Design review: a minibinder against a calcineurin-like phosphoesterase

The target is a calcineurin-like phosphoesterase superfamily domain protein.

Target sequence: MAFYFIADTHFGHENALAFDNRPFKTIEEHDETLISNWNNAVGMDDEVFILGDISWYNVSRTLEIVKMLNGIKHFITGNHDKKLLKNREFQALFNEITAYKELDIGDGRGIVLSHYPIPCFNHHYYGWYHLYGHVHSSFEWNMMERVKFEMEQLYDKPCQMFNCGAMMAYMDYTPRTLEEILAGQNS

Starting binder: GRLERRIIRRQIARLSAELDFWFGLYLKAKQEGEPKRVIRKYYRIAREIRKAIKQLEKELRKA

Co-folded model of the target and the binder:
């Protein structure tokens, strides 16, 4: 049993292919690849924290997709999930629905989980982690990386905040463990 | 004095432009998946410039 993380899957969001430069010719190819990658990585007893902006489909189609995905699912709410979250059947697919979570990783440290990046996330200079989404690989992500850099210089300590958007190179449209996300960092 | 503060501010401005340049290279290298050694090199250059700016900011407050 392992914890996996992913944000901004954007199932069914054709325009995301262009603005994220997602390397798929069609939205069908995109969605099928995400489902395949997810199920190849995540076992049925693993836990997945979805950091928001899951789907642009209607609720019926979104339910079909989520039911195909392996693992025990936790939903961290994003800015485009509001309509889906009003549906009781959608809610029932998740062990947890919350806007913010501090996940215990078993060694006295935690992971701060939210859809939005939090530049001064709780316990950032005590070895904690922060996993977020929302900004994709945009200029806003560049700004968050600059804030991360400045925090590291201010405290002379790592600022361990990481973008879990599906389009990030180290995510490669696949739920990843914290260890895999860390291994994908090159700073 | 006023002249000393003006000189320090000009130095900070020049170093800030250099920091922006090298930090930009660092981000581009991360986005493109360049080798770890290249990414770390750009980060170290940015860090050293930021340290120099921090020292000048301290001098400015005392000037």

All structures and binding outcomes here are computed predictions, not measurements.

1. The first variant makes binder substitutions L19Y, Y26N, Q31L and K36H. On the target, whose interface residues are all numbered above 100, L19 touches R146 and F149, Y26 touches S187, and K36 touches N186. Q31 rests on target W141 and hydrogen-bonds to N142. The variant ranks worse, leaving the starting design as the current lead. The model cannot place it reliably, so the cause is unclear.

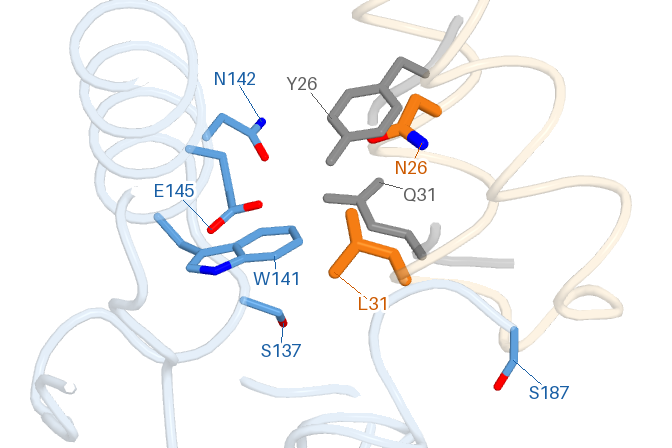
Binder Q31L and Y26N, with old side chains gray and new ones orange, beside target S137, W141, N142, E145 and S187 in blue. These views use one predicted model apiece and draw its polar contacts as dashes; the discussion ignores those that don't recur across predictions.

2. F23Y adds a hydroxyl to a ring lying against target E145, R146 and F149, while K36Q removes a charge beside target N186. The pair is predicted to be very damaging. No dependable pose emerges, though burying an unpaired hydroxyl could be costly.

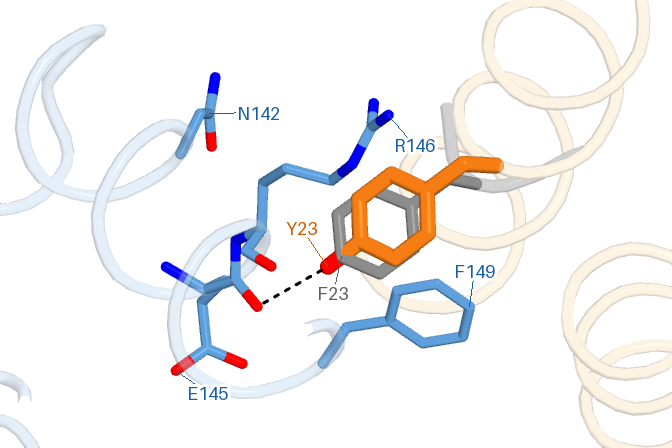
Binder F23Y among target N142, E145, R146 and F149.

3. K36E, I39K, Y43L and R50M alter the second helix. K36 and I39 touch target N186, Y43 hydrogen-bonds to E152 and Q153, and R50 forms a salt bridge with E150. The variant ranks far worse and has no reliable placement. Leucine and methionine cannot make those polar bonds, which may contribute.

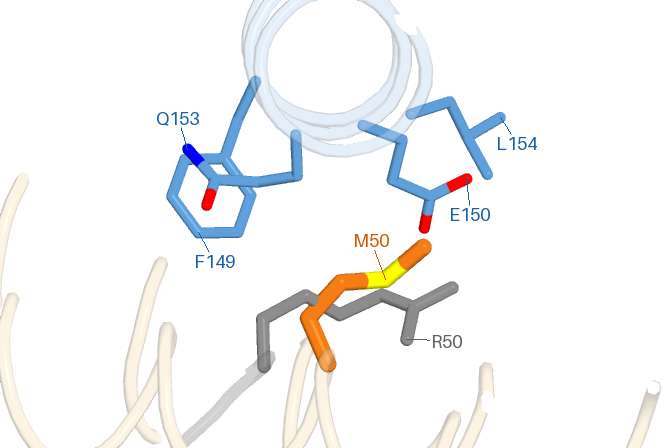
Binder R50M near target F149, E150, Q153 and L154.

4. D20P replaces the salt-bridge partner of target R146, and Y26R replaces a ring touching target S187. Together they are expected to hurt badly. The binding geometry is uncertain, but proline removes the charge and probably distorts the first helix.

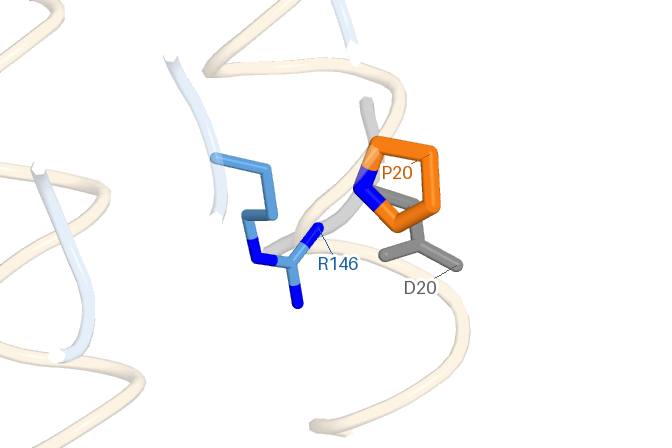
Binder D20P near target R146, with the variant laid onto the earlier design's pose.

5. L19F enlarges a side chain touching target R146 and F149, while G33L and E34A change loop residues without steady target contacts. The set is predicted to be advantageous and becomes the current lead. F19 keeps both neighbours and L33 reaches target A169, although Q31 loses its hydrogen bond to target N142. Added nonpolar contact at either site could explain the gain.

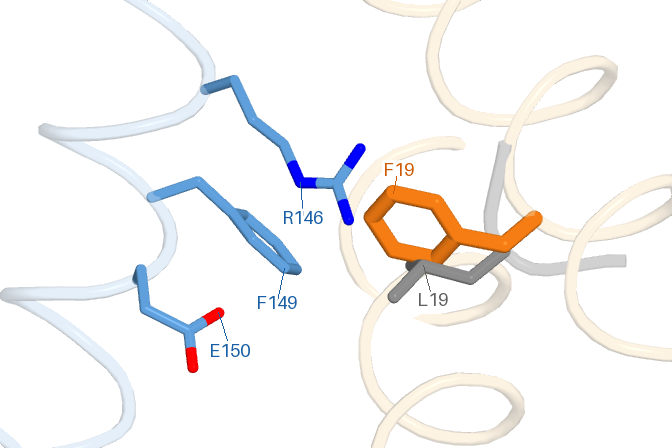
Binder L19F beside target R146, F149 and E150.

6. F21K changes a residue with no steady target contact, and K36R changes one touching target N186. This variant ranks better, and both substitutions carry forward. R36 touches target N186 and S187, the backbone of binder A34 hydrogen-bonds to N186, and binder R40 bonds to the S187 backbone. Arginine may help settle the target's tail, though F21K could also contribute.

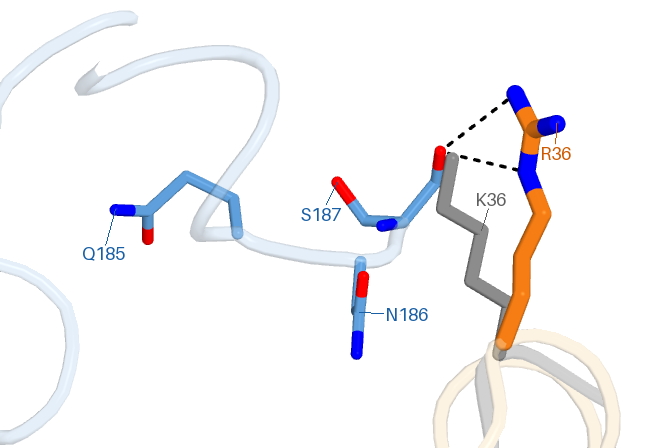
Binder K36R beside target Q185, N186 and S187.

7. I39M replaces a residue grazing target Q185 and N186. Y43W replaces a ring that touches target F149 and hydrogen-bonds to E152 and Q153. The pair is predicted to weaken binding greatly. M39 meets N186 and W43 spreads across K148, F149, E152 and N186, but the tyrosine's hydrogen bonds disappear, as do the D20 salt bridge and the A34 backbone bond. The larger ring may shift the binder, at a cost that new contacts from Y26 and K30 do not repay.

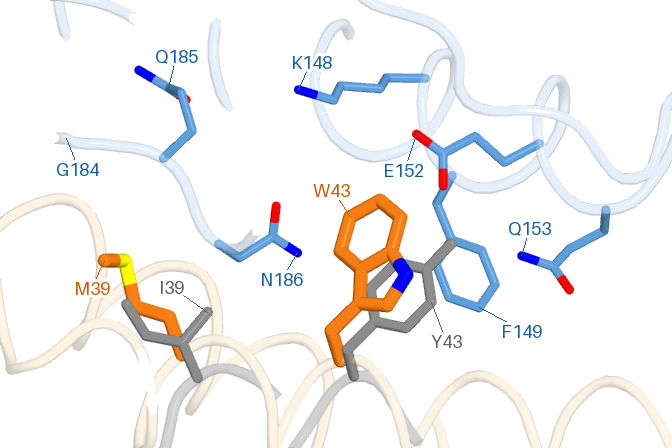
Binder Y43W and I39M with target residues including K148, F149, E152, Q153 and N186.

8. R36L removes an arginine touching target N186 and S187, and R47D reverses a charge next to target Q153. By the model, this variant is much less likely to bind. Its pose is unresolved, but an aspartate near the target's acidic E150 and E152 might be repelled.

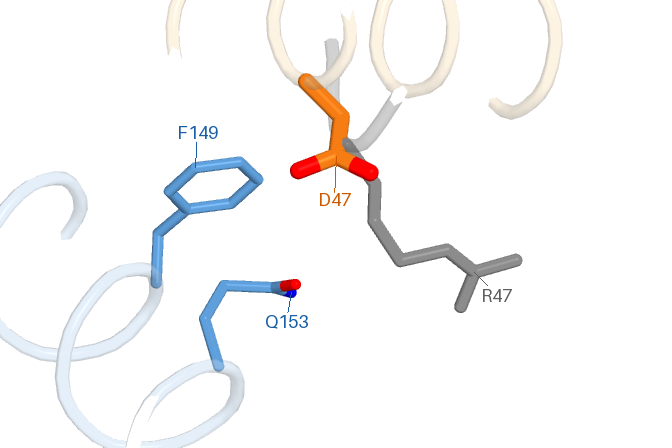
Binder R47D near target F149 and Q153.

9. F19L, F23M and A46T change three residues touching target F149, while D20R reverses the charge paired with target R146. The combination ranks far worse and yields no trustworthy pose. Two lost rings and an arginine facing another arginine are plausible causes.

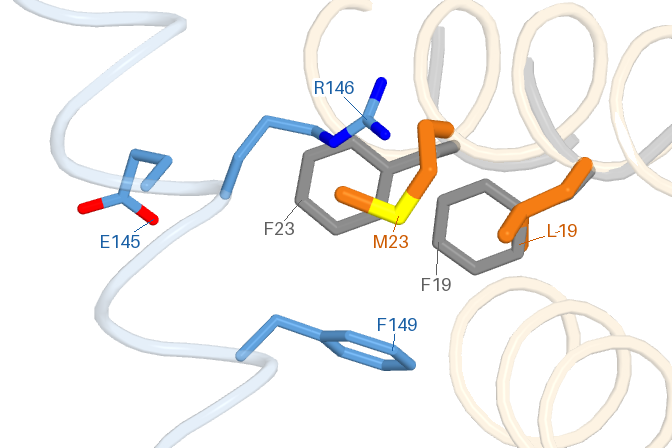
Binder F23M and F19L near target E145, R146 and F149, overlaid on the earlier design's pose.

10. L33K, A46I, R47K and K54R come together. L33 covers target A169 and Y170, A46 touches F149, R47 touches Q153, and K54 grazes E150. The set is predicted to be strongly damaging. R54 gains a salt bridge with E150 and I46 still meets F149, but K33 loses Y170, K47 makes only glancing contact, and the A34 and R40 bonds to the target's tail vanish. A charged side chain may suit the A169 and Y170 patch poorly.

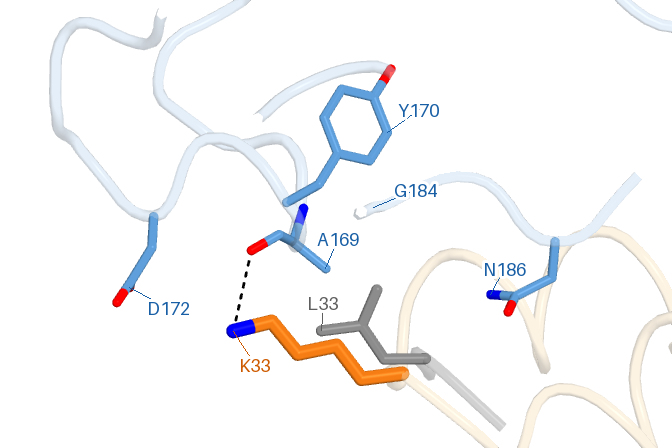
Binder L33K near target A169, Y170, D172, G184 and N186.

11. K30R and R50Y alter the salt-bridge partners of target E145 and E150, respectively, and R36Q alters the contact with target N186 and S187. These substitutions are expected to hurt. R30 keeps its bridge and adds a hydrogen bond to target Q185, but Y50 cannot pair ionically, Q36 loses S187, and the A34 and R40 bonds go. The losses probably outweigh the new bond.

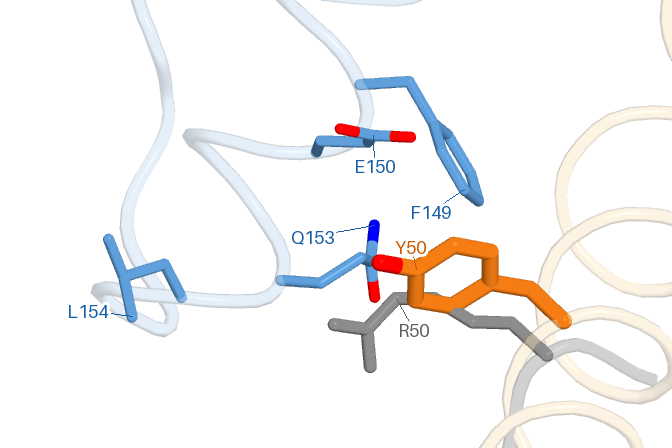
Binder R50Y beside target F149, E150, Q153 and L154.

12. F23I and L27F change residues lying along the target helix between W141 and F149, while R36H and I39V change residues near target N186. The variant ranks far worse. Without a reliable pose, a poorer fit against that helix is only a guess.

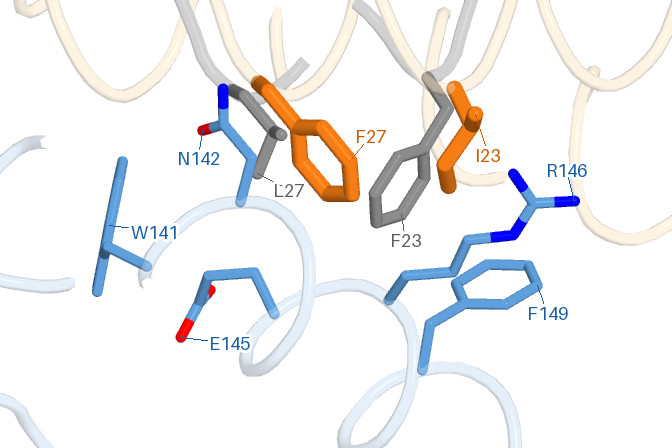
Binder L27F and F23I along target W141, N142, E145, R146 and F149.

13. L3M and I7T alter residues without steady target contacts, Q31K alters one touching target W141, and A46M enlarges one touching target F149. The variant is predicted to strengthen binding and becomes the current lead. K31 keeps W141 and hydrogen-bonds to the backbone of target S137. M46 touches F149, which binder F23 no longer does. Longer, flexible side chains may reach these surfaces better, but no substitution is tested alone.

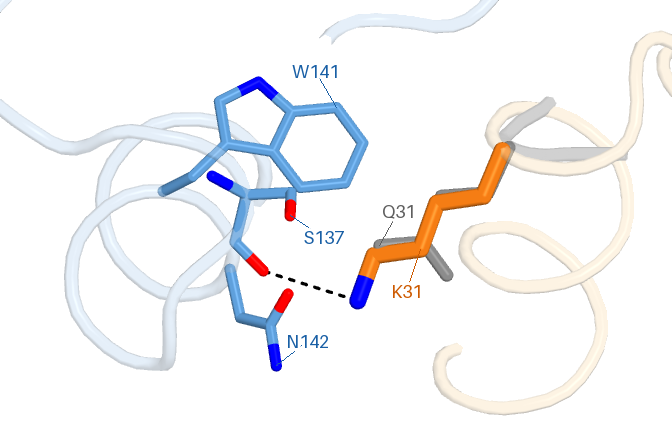
Binder Q31K beside target S137, W141 and N142.

14. F23D, Y43N and R47N introduce short polar side chains. F23 lies against target N142, E145 and R146, Y43 engages F149, E152 and Q153, and R47 brushes F149 and Q153. The model finds this variant far less likely to bind and cannot settle its position. Removing two rings probably strips away much of the buried surface.

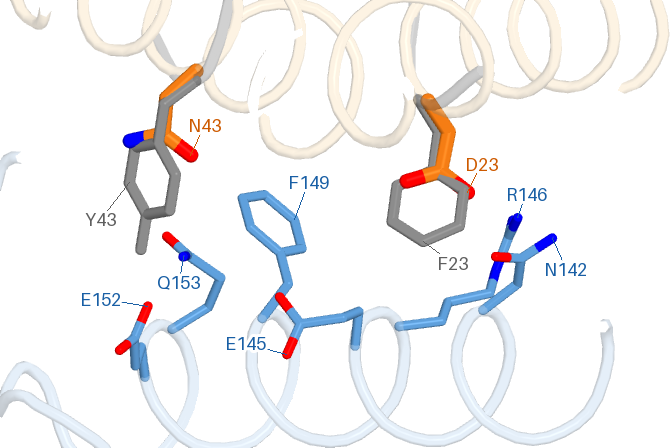
Binder F23D and Y43N, laid onto the earlier design's pose, near target N142, E145, R146, F149, E152 and Q153.

15. K31W, L33D, A34H and R50N replace residues that respectively bond to target S137, cover A169 and Y170, bond to N186, and pair with E150. The set is expected to hurt greatly. W31 touches target S137, M167 and M168 without the hydrogen bond, D33 and H34 make no steady contact, and N50 keeps only F149. The disengaged loop and lost salt bridge are likely contributors.

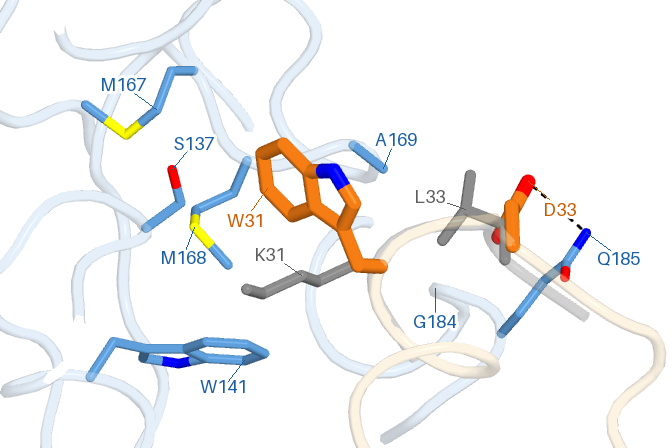
Binder K31W and L33D with target residues including S137, W141, M167, M168 and A169.

16. F19M replaces the ring on target R146 and F149, and L33G removes the side chain on target A169 and Y170. The pair is predicted to weaken binding sharply. M19 keeps only F149, and G33 has no steady contact. K31 gains a bond to target N142, while R50 now sits near the like-charged R146. This supports a role for nonpolar contact at positions 19 and 33, without separating the two.

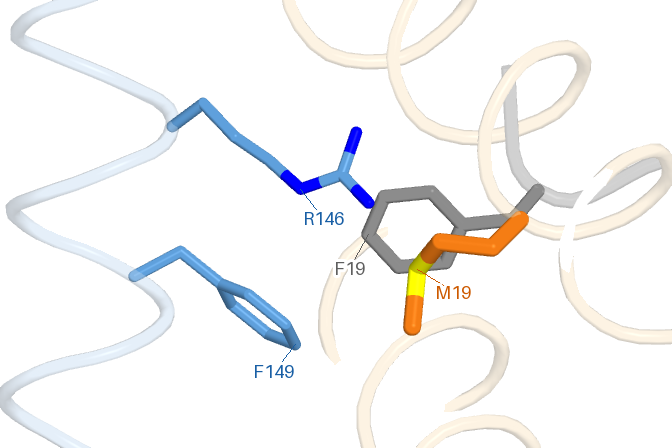
Binder F19M beside target R146 and F149.

17. K30L, R36D, Y43H and M46V replace residues that respectively pair with target E145, bond to the S187 backbone, bond to E152 and Q153, and touch F149. The variant ranks far worse, with no credible pose. Losing several polar anchors at once may be responsible.

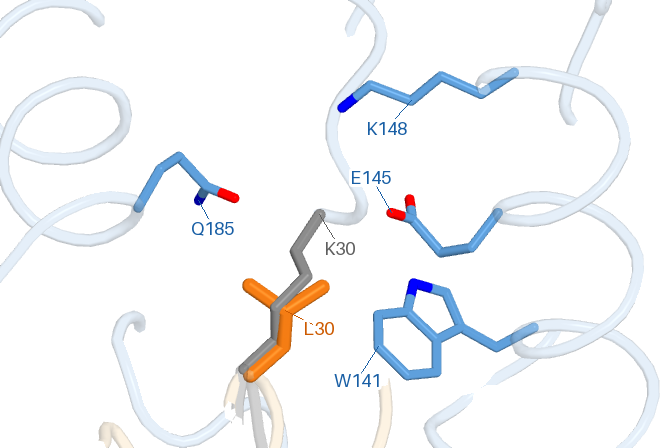
Binder K30L near target W141, E145, K148 and Q185.

The best design is variant 13, which carries L3M, I7T, L19F, F21K, Q31K, G33L, E34A, K36R and A46M. It ranks far better than the start, and its interface is modelled with confidence.

Final binder: GRMERRTIRRQIARLSAEFDKWFGLYLKAKKELAPRRVIRKYYRIMREIRKAIKQLEKELRKA

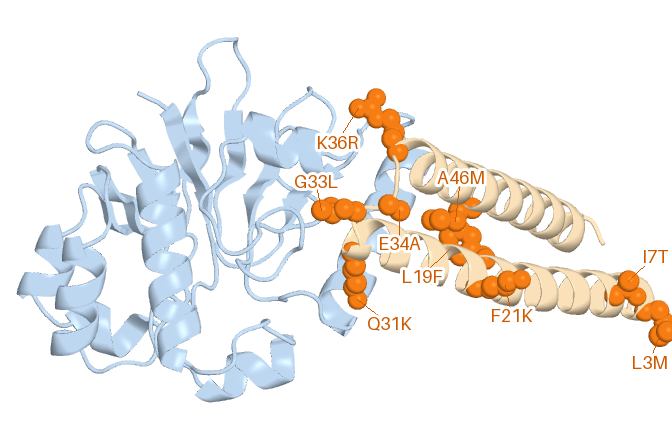
The whole final complex, with the target pale blue, the binder pale orange and side chains that differ from the start as orange spheres.

The predictions favor a binder that covers the target helix from W141 to Q153 with aromatic or nonpolar side chains: F19, Y43 and M46 around target F149, and F23 and L27 nearer N142 and E145. Complementary charges border this surface, with binder D20, K30 and R50 pairing with target R146, E145 and E150. Binder Y43 adds hydrogen bonds to target E152 and Q153, and K31 reaches the backbone of target S137.

Beyond that helix, the predictions favor leucine at binder position 33 against target A169 and Y170. They also favor arginine at 36, which joins R40 and the A34 backbone in holding target N186 and S187.

The model disfavors variants that replace F23 or Y43, break the salt bridges, remove the positive charge at 36, put a charge or glycine at 33, or place proline in the first helix. At 46, methionine appears in an improved variant, whereas the branched threonine, isoleucine and valine appear only in poorer ones. Every variant combines substitutions, so these preferences for single positions remain inferences.